# Tuning a helical minibinder against a Vibrio immunity protein

The target is the Immunity MXAN-0049 protein domain-containing protein from Vibrio.

Target sequence: MSYNNEYYVMTPNFEMEGFKVIPTESTALRRFHYREQIYGQPALRFNSKGNKIIEKTMPMLFCTPSVIISESLKEIIDDNIYGGSLYPAIINNEDDNYFLVNIYEELDCWDRSKSNYEQEDPDEDPHVIKYHLDVEVLDKIKESDRLIFKMGGDDLSPFIVHDKIKRKIENRVSYVNFFSLDTYQLGDEY

Starting binder sequence: MLSDEGKEILRSVIIESHKVWKKQMAEARKIEGGEGSDERARIVQLADEQYDDDIDEAVKKLRKQ

Predicted structure:
Amino acid sequence: MSYNNEYYVMTPNFEMEGFKVIPTESTALRRFHYREQIYGQPALRFNSKGNKIIEKTMPMLFCTPSVIISESLKEIIDDNIYGGSLYPAIINNEDDNYFLVNIYEELDCWDRSKSNYEQEDPDEDPHVIKYHLDVEVLDKIKESDRLIFKMGGDDLSPFIVHDKIKRKIENRVSYVNFFSLDTYQLGDEY
Amino acid sequence: MLSDEGKEILRSVIIESHKVWKKQMAEARKIEGGEGSDERARIVQLADEQYDDDIDEAVKKLRKQ
Repeated sequence: MSYNNEYYVMTPNFEMEGFKVIPTESTALRRFHYREQIYGQPALRFNSKGNKIIEKTMPMLFCTPSVIISESLKEIIDDNIYGGSLYPAIINNEDDNYFLVNIYEELDCWDRSKSNYEQEDPDEDPHVIKYHLDVEVLDKIKESDRLIFKMGGDDLSPFIVHDKIKRKIENRVSYVNFFSLDTYQLGDEY
Repeated sequence: MLSDEGKEILRSVIIESHKVWKKQMAEARKIEGGEGSDERARIVQLADEQYDDDIDEAVKKLRKQ
């Protein structure tokens, strides 16, 4: 399948630790999870979850469902986010530059007739078990505009990256898994 | 490889954990700013802290089988 083998679900390896962060009180008041663009306010502040030690050079941190990247990934990620942009973040009150991947518009690009999904409440988005990407939607979007996105029309809204992005970052983030949409089914990441 | 039953259990836990998190986010969003902001912040922090914990626990139990 031409598009399915070009895209990956990106998730942390949940058998590993040390990459999760929790917002400070001031950050918790800001709508950084709510699919809204964050504007000209102070940087978002996060601290390590629990007693786990975050290595200061880790390029990717997770406040699930949100993703935070270090400056070292900025050139690869910046300007390649569908419906999103980078917003400054501070981790453990330290000087290292991090950025929230602020997604405020999702990309609904899965084909309802060819995908496997379940919808318990017709008023809510379904949860997708197995994606088949929608060629008609993706053909209308220039490839460079759909390299990184959150899947829309899907209750779980996973983070999706194109192979071109995966190849540039995968060796720097050994604690992050990339599941090809060719074979991915909900739950494989755990 | 998990059994078909194990996969269904895991998917159910993932979906339920996400529903709980969404409900907590929606609850926090209803709290207007100003003096109510401490309660809003605590709800968000708790939700984010606990996200995935139920899933992680379920995975550990399924792997012991």

The structures are all computed rather than measured, so read every effect on binding as a prediction.

## The binder's contacts with target L29, Y34 and Y190

The first mutant, R40Y on binder helix 2, is expected to reduce affinity. The arginine lies against target L29 and hydrogen bonds to its backbone, whereas tyrosine keeps the packing without the bond. That loss may explain the result, and a new salt bridge from binder E35 to target R31 does not offset it.

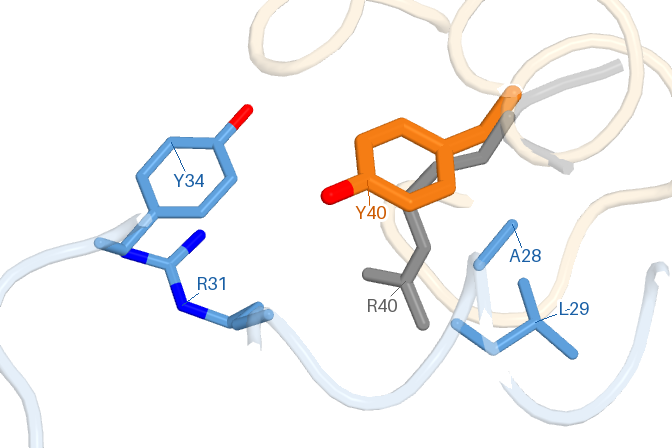
Binder R40Y, with the old side chain in gray, the new one in orange, and target A28, L29, R31 and Y34 in blue. These views use one predicted model apiece and draw its polar contacts as dashes; the text follows the consensus of the predictions, so the two can differ.

With M25I+E49Q+Y51L, the modelled interaction gets much weaker. Binder position 25 still meets target Y34 but loses its backbone hydrogen bond, and L51 takes over the contact with target T64. Binder Q49 leaves target I22 and only grazes target K49, where E49 makes a backbone hydrogen bond. No single substitution can be blamed.

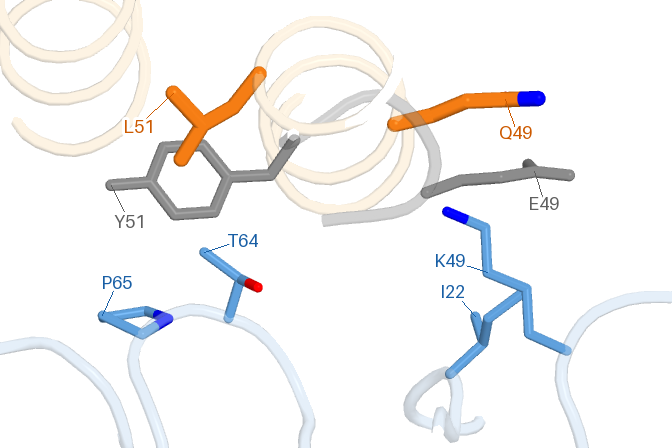
Binder E49Q and Y51L beside target I22, K49, T64 and P65.

I55T, on helix 3, is predicted to diminish binding sharply. The isoleucine rests against target Y190, and with threonine the binder can no longer be placed reliably. A smaller, more polar side chain is plausibly a poor partner for that aromatic ring, though it could also unsettle the binder's own fold.

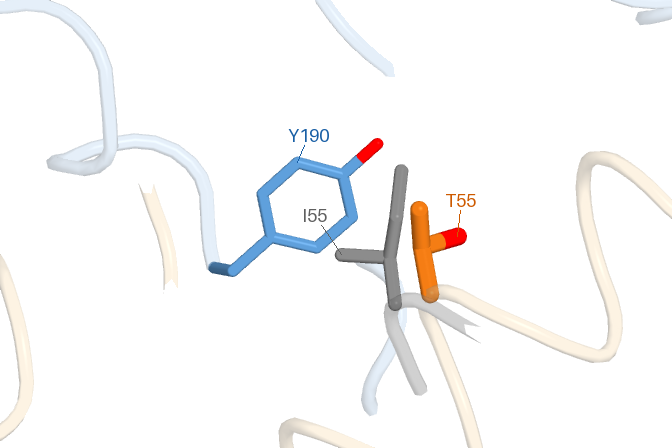
Binder I55T next to target Y190.

R29E+A41S+D56E is expected to enhance affinity and replaces the starting design as the current lead. On helix 1, binder R29 pairs with target E36 but also sits near the positive target R31. Glutamate turns that like-charge pairing into a salt bridge and hydrogen bonds to target Y34. Binder S41 keeps alanine's contacts with target E25 and L29, while E56 preserves the salt bridge to target K20. The charge reversal offers the clearest chemical explanation, but it is not tested alone.

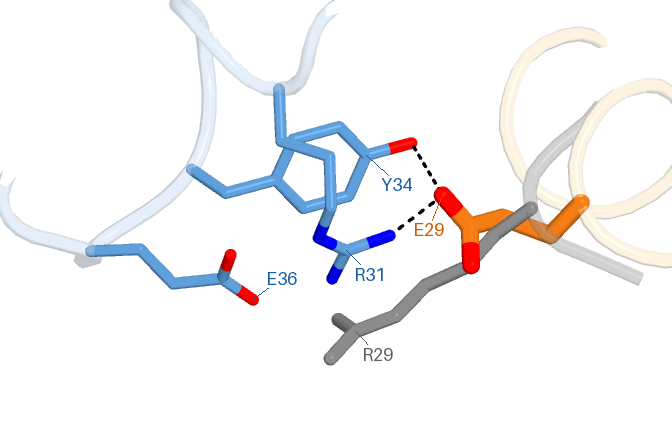
Binder R29E among target R31, Y34 and E36.

## The binding face of helix 1

The mutant I14N+W21M+R40M is far less likely to bind, by the model. In the current lead, I14 nestles among target L156, L186 and Y190, W21 lies against target H33 and P65, and R40 touches target L29. The mutant has no dependable bound arrangement to inspect, so lost hydrophobic packing is only a reasonable guess.

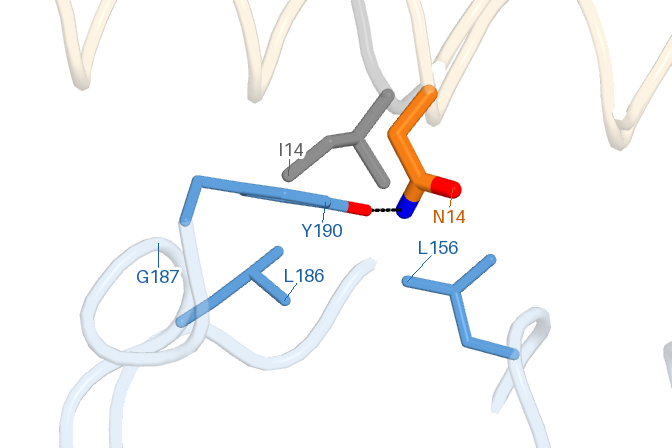
Binder I14N with target L156, L186, G187 and Y190.

W21H alone is predicted to diminish binding. Histidine only brushes target H33, T64 and P65, which suggests that it takes something as broad as tryptophan's double ring to cover this surface.

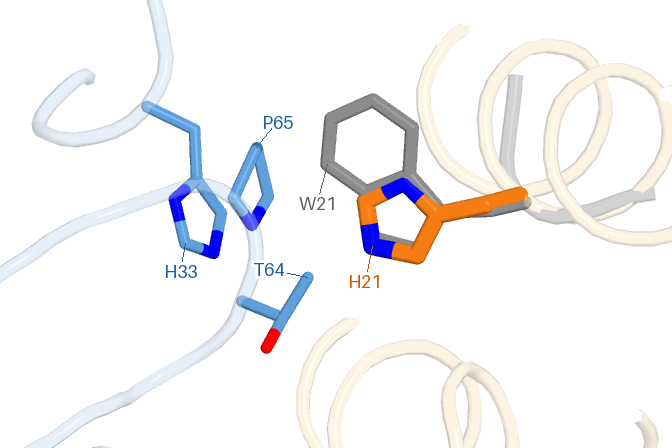
Binder W21H facing target H33, T64 and P65.

For W21N+K22D+R63M, the modelled interaction becomes far weaker. Neither N21 nor M63 holds a lasting contact, so the binder loses both the tryptophan packing and R63's links to target E15 and the Y190 backbone. Binder K22 forms salt bridges with target E124 and D155, whereas D22 puts a negative charge beside D155. Any of these changes could contribute.

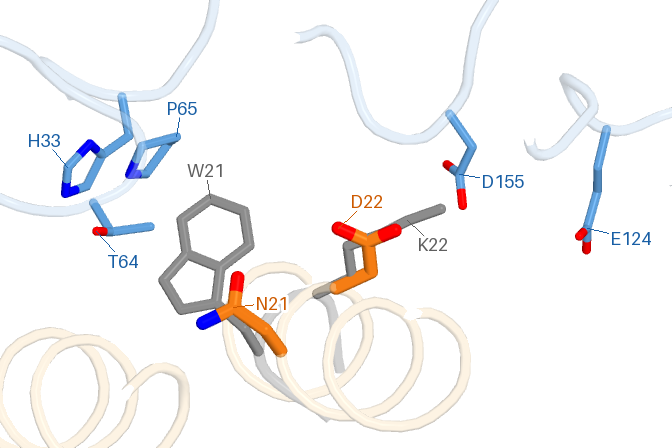
Binder K22D and W21N with target H33, T64, P65, E124 and D155.

## The middle of helix 2 and the ends of helix 1

Q45I leaves predicted affinity essentially unchanged, so it is not kept. Glutamine touches target I22 and E25 and hydrogen bonds to the backbone of target P23. Isoleucine sits against target E25 and A28 instead, apparently an even trade.

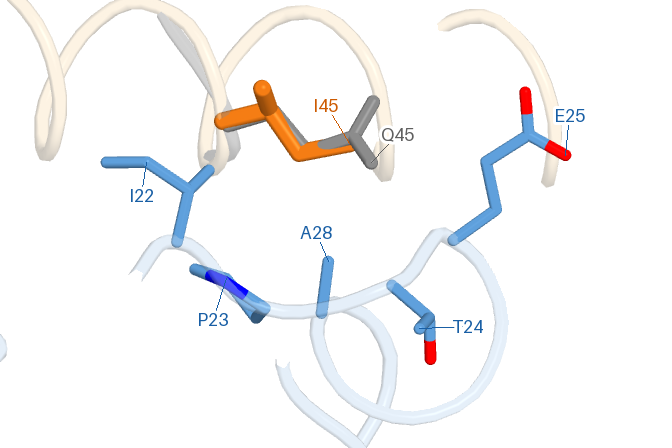
Binder Q45I near target I22, P23, E25 and A28.

E29D+Q45Y+R63K is expected to reduce affinity. The shorter D29 keeps the salt bridge to target R31 but loses the hydrogen bond to target Y34, and Y45 retains only the contact with target I22. Binder K63 reproduces the arginine's interactions, so positions 29 and 45 are the likelier causes.

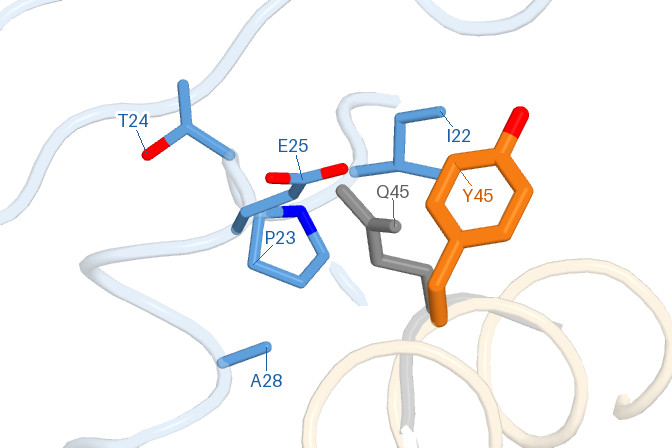
Binder Q45Y alongside target I22, P23, E25 and A28.

With K7Y, the modelled interaction stays about as strong, and the current lead stands. The lysine has no consistent partner on the target. Tyrosine reaches target G187, but an added contact does not necessarily bring a predicted gain.

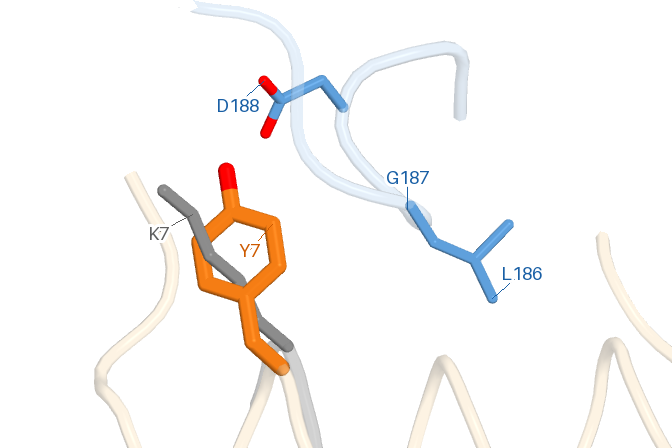
Binder K7Y by target L186, G187 and D188.

E29Y+D53E+I55T is predicted to diminish binding greatly. Binder Y29 contacts target R30, R31 and Y34 and hydrogen bonds to the R30 backbone, but it cannot form the salt bridge to R31. Binder E53 keeps its charge yet loses the bridge to target K49. T55 still touches target Y190 here, although its poor showing alone makes it a suspect too.

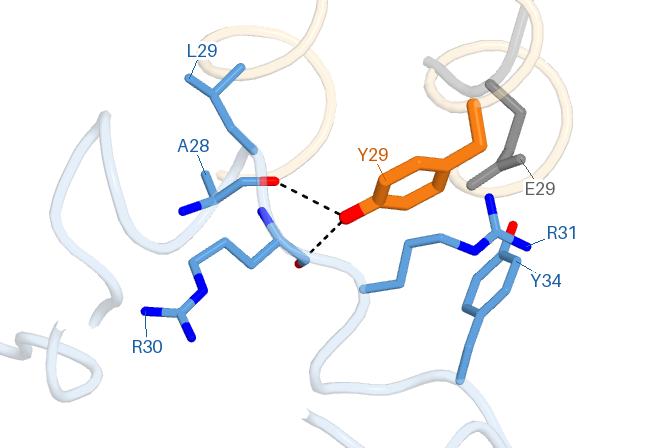
Binder E29Y with target R30, R31 and Y34.

## Helix 3 and the start of helix 1

E56L is predicted to boost binding, and this mutant becomes the current lead. The glutamate forms a salt bridge with target K20, whereas leucine settles against target F14 and Y190. Binder D52 also gives up its bridge to K20, while binder D48 and E49 gain backbone hydrogen bonds with that lysine. Salt bridges compete with water, so covering the aromatic rings, perhaps helped by the new hydrogen bonds, is plausibly worth more.

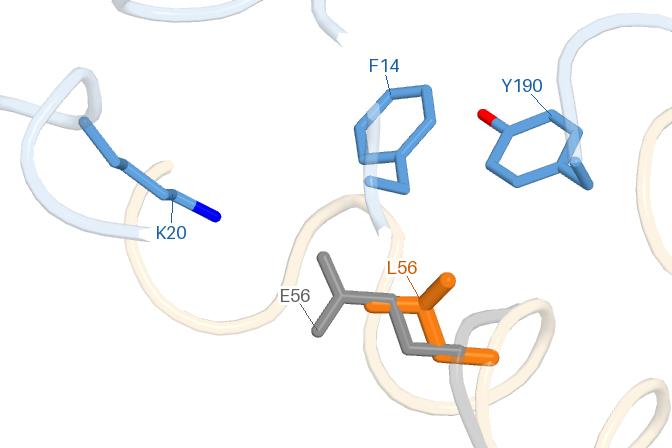
Binder E56L among target F14, K20 and Y190.

K7V is about as likely to bind as the current lead, by the model, and is not adopted. Neither lysine nor valine engages the target consistently. Together with K7Y, this suggests a tolerant position.

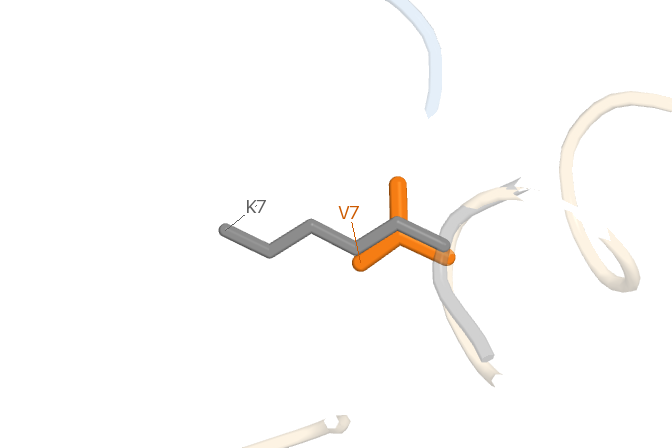
Binder K7V, with no target residue near enough to draw.

## Along helix 2

Q45I, now on the lead carrying L56, again has no clear effect on predicted affinity. Isoleucine touches target I22, P23, E25 and A28, but its side chain cannot hydrogen bond to the P23 backbone. The wider packing seems to balance the missing bond, and glutamine stays.

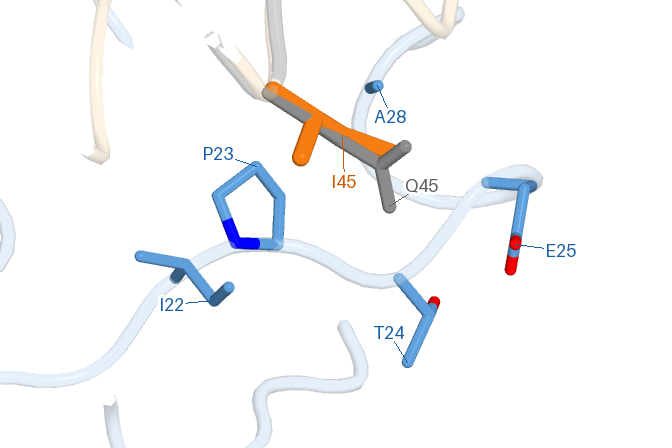
Binder Q45I beside target I22, P23, E25 and A28.

R40Y on this lead is expected to reduce affinity substantially. Arginine rests on target L29, while tyrosine now merely skims target A28. Farther away, binder E49 loses its backbone bond with target K20, and binder D52 swaps its hydrogen bond to target Y190 for a bridge to K20. Both R40Y results suggest that a long, flexible side chain fits here better than a rigid ring.

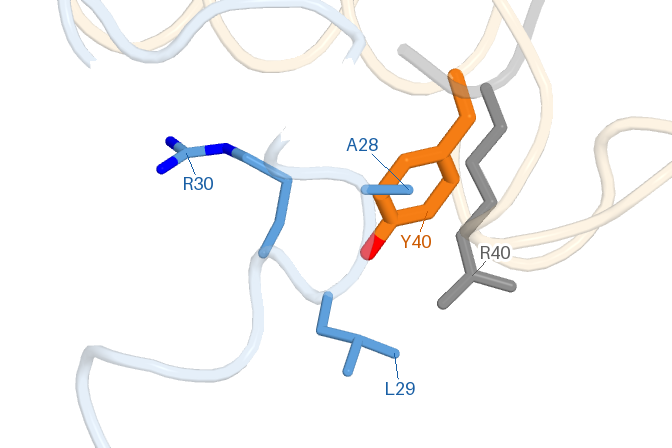
Binder R40Y near target A28, L29 and R30.

The modelled interaction gets weaker with H18S+R40Y+D48I. Binder S18 hydrogen bonds to target D155 but lacks histidine's packing against D155 and L156. Binder I48 picks up target F32 while losing the aspartate's packing and hydrogen bond with target H33, and Y40 does reach target L29 this time. The predicted setback is smaller than for R40Y alone, though the contacts do not establish why.

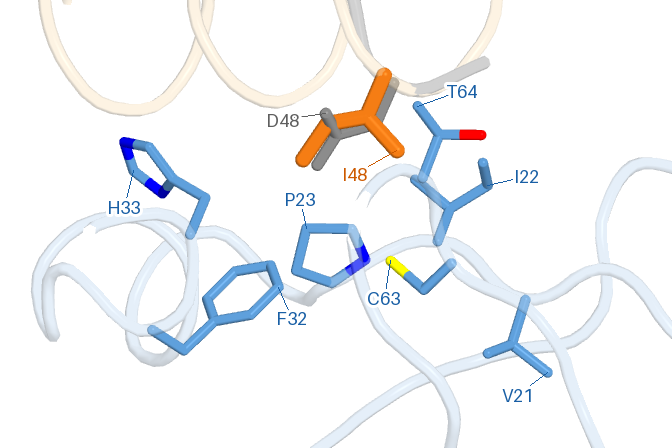
Binder D48I with target P23, F32, H33 and C63.

L10E+D48E+L56N is much less likely to bind, by the model. Binder E10 still touches target G187, though it puts a charge where leucine is nonpolar. Binder E48 keeps the hydrogen bond to target H33 but no longer lies snugly against it. Binder N56 retains target Y190 and loses target F14, which fits a hydrophobic preference at 56 without isolating it.

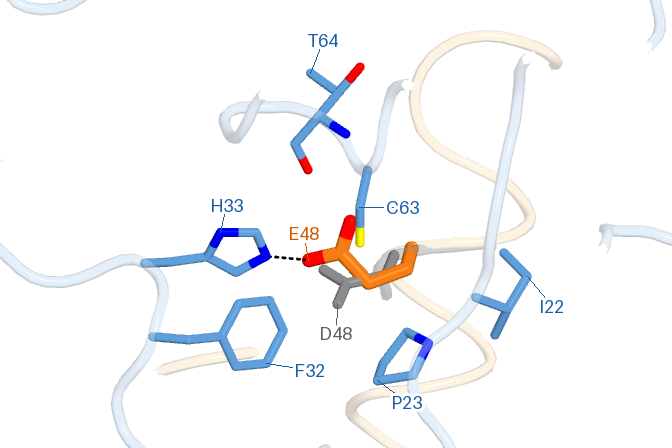
Binder D48E facing target P23, F32, H33 and C63.

Q50F makes no appreciable difference to predicted binding and is not carried forward. Both side chains make only glancing contact with target K20, so the ring probably has little to work with.

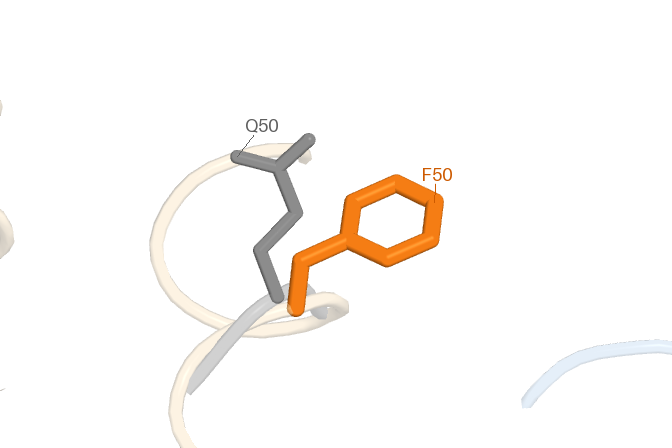
Binder Q50F, with no target residue close enough to show.

## What this target wants from a binder

The best design overall carries R29E+A41S+D56L, with position 56 passing through glutamate on the way. Its modelled interaction is much stronger than the starting design's, and its interface is predicted with confidence.

Final binder sequence: MLSDEGKEILRSVIIESHKVWKKQMAEAEKIEGGEGSDERSRIVQLADEQYDDDILEAVKKLRKQ

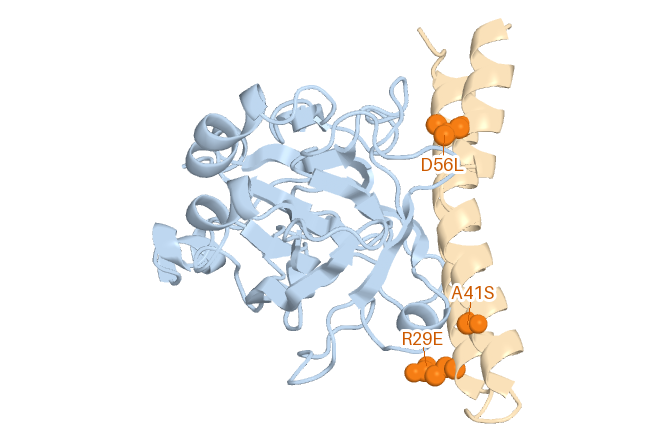
The final complex, with the target in pale blue, the binder in pale orange and the side chains that differ from the start as orange spheres.

The predictions favor hydrophobic cover for the target's rings: binder I55 against target Y190, L56 against target F14 and Y190, and the large aromatic W21 against target H33 and P65. Single substitutions support each of these, as well as arginine over tyrosine at binder position 40, beside target L29. Binder I14 and H18 also appear to supply useful packing near target L156, although they change only in combined mutants.

Around that packing, the predictions favor complementary charges, again on evidence from combined mutants. That means acidic binder residues at 29 and 53, facing target R31 and K49, and basic ones at 22 and 63, facing target D155 and E15. Binder D48 adds a hydrogen bond to target H33. Binder positions 7 and 50 look tolerant, and 45 accepts either glutamine or isoleucine.

By the model, the things to avoid in the binder are smaller side chains at 21, polar ones at 55 and 56, tyrosine at 40, and probably any like charge next to target R31 or D155.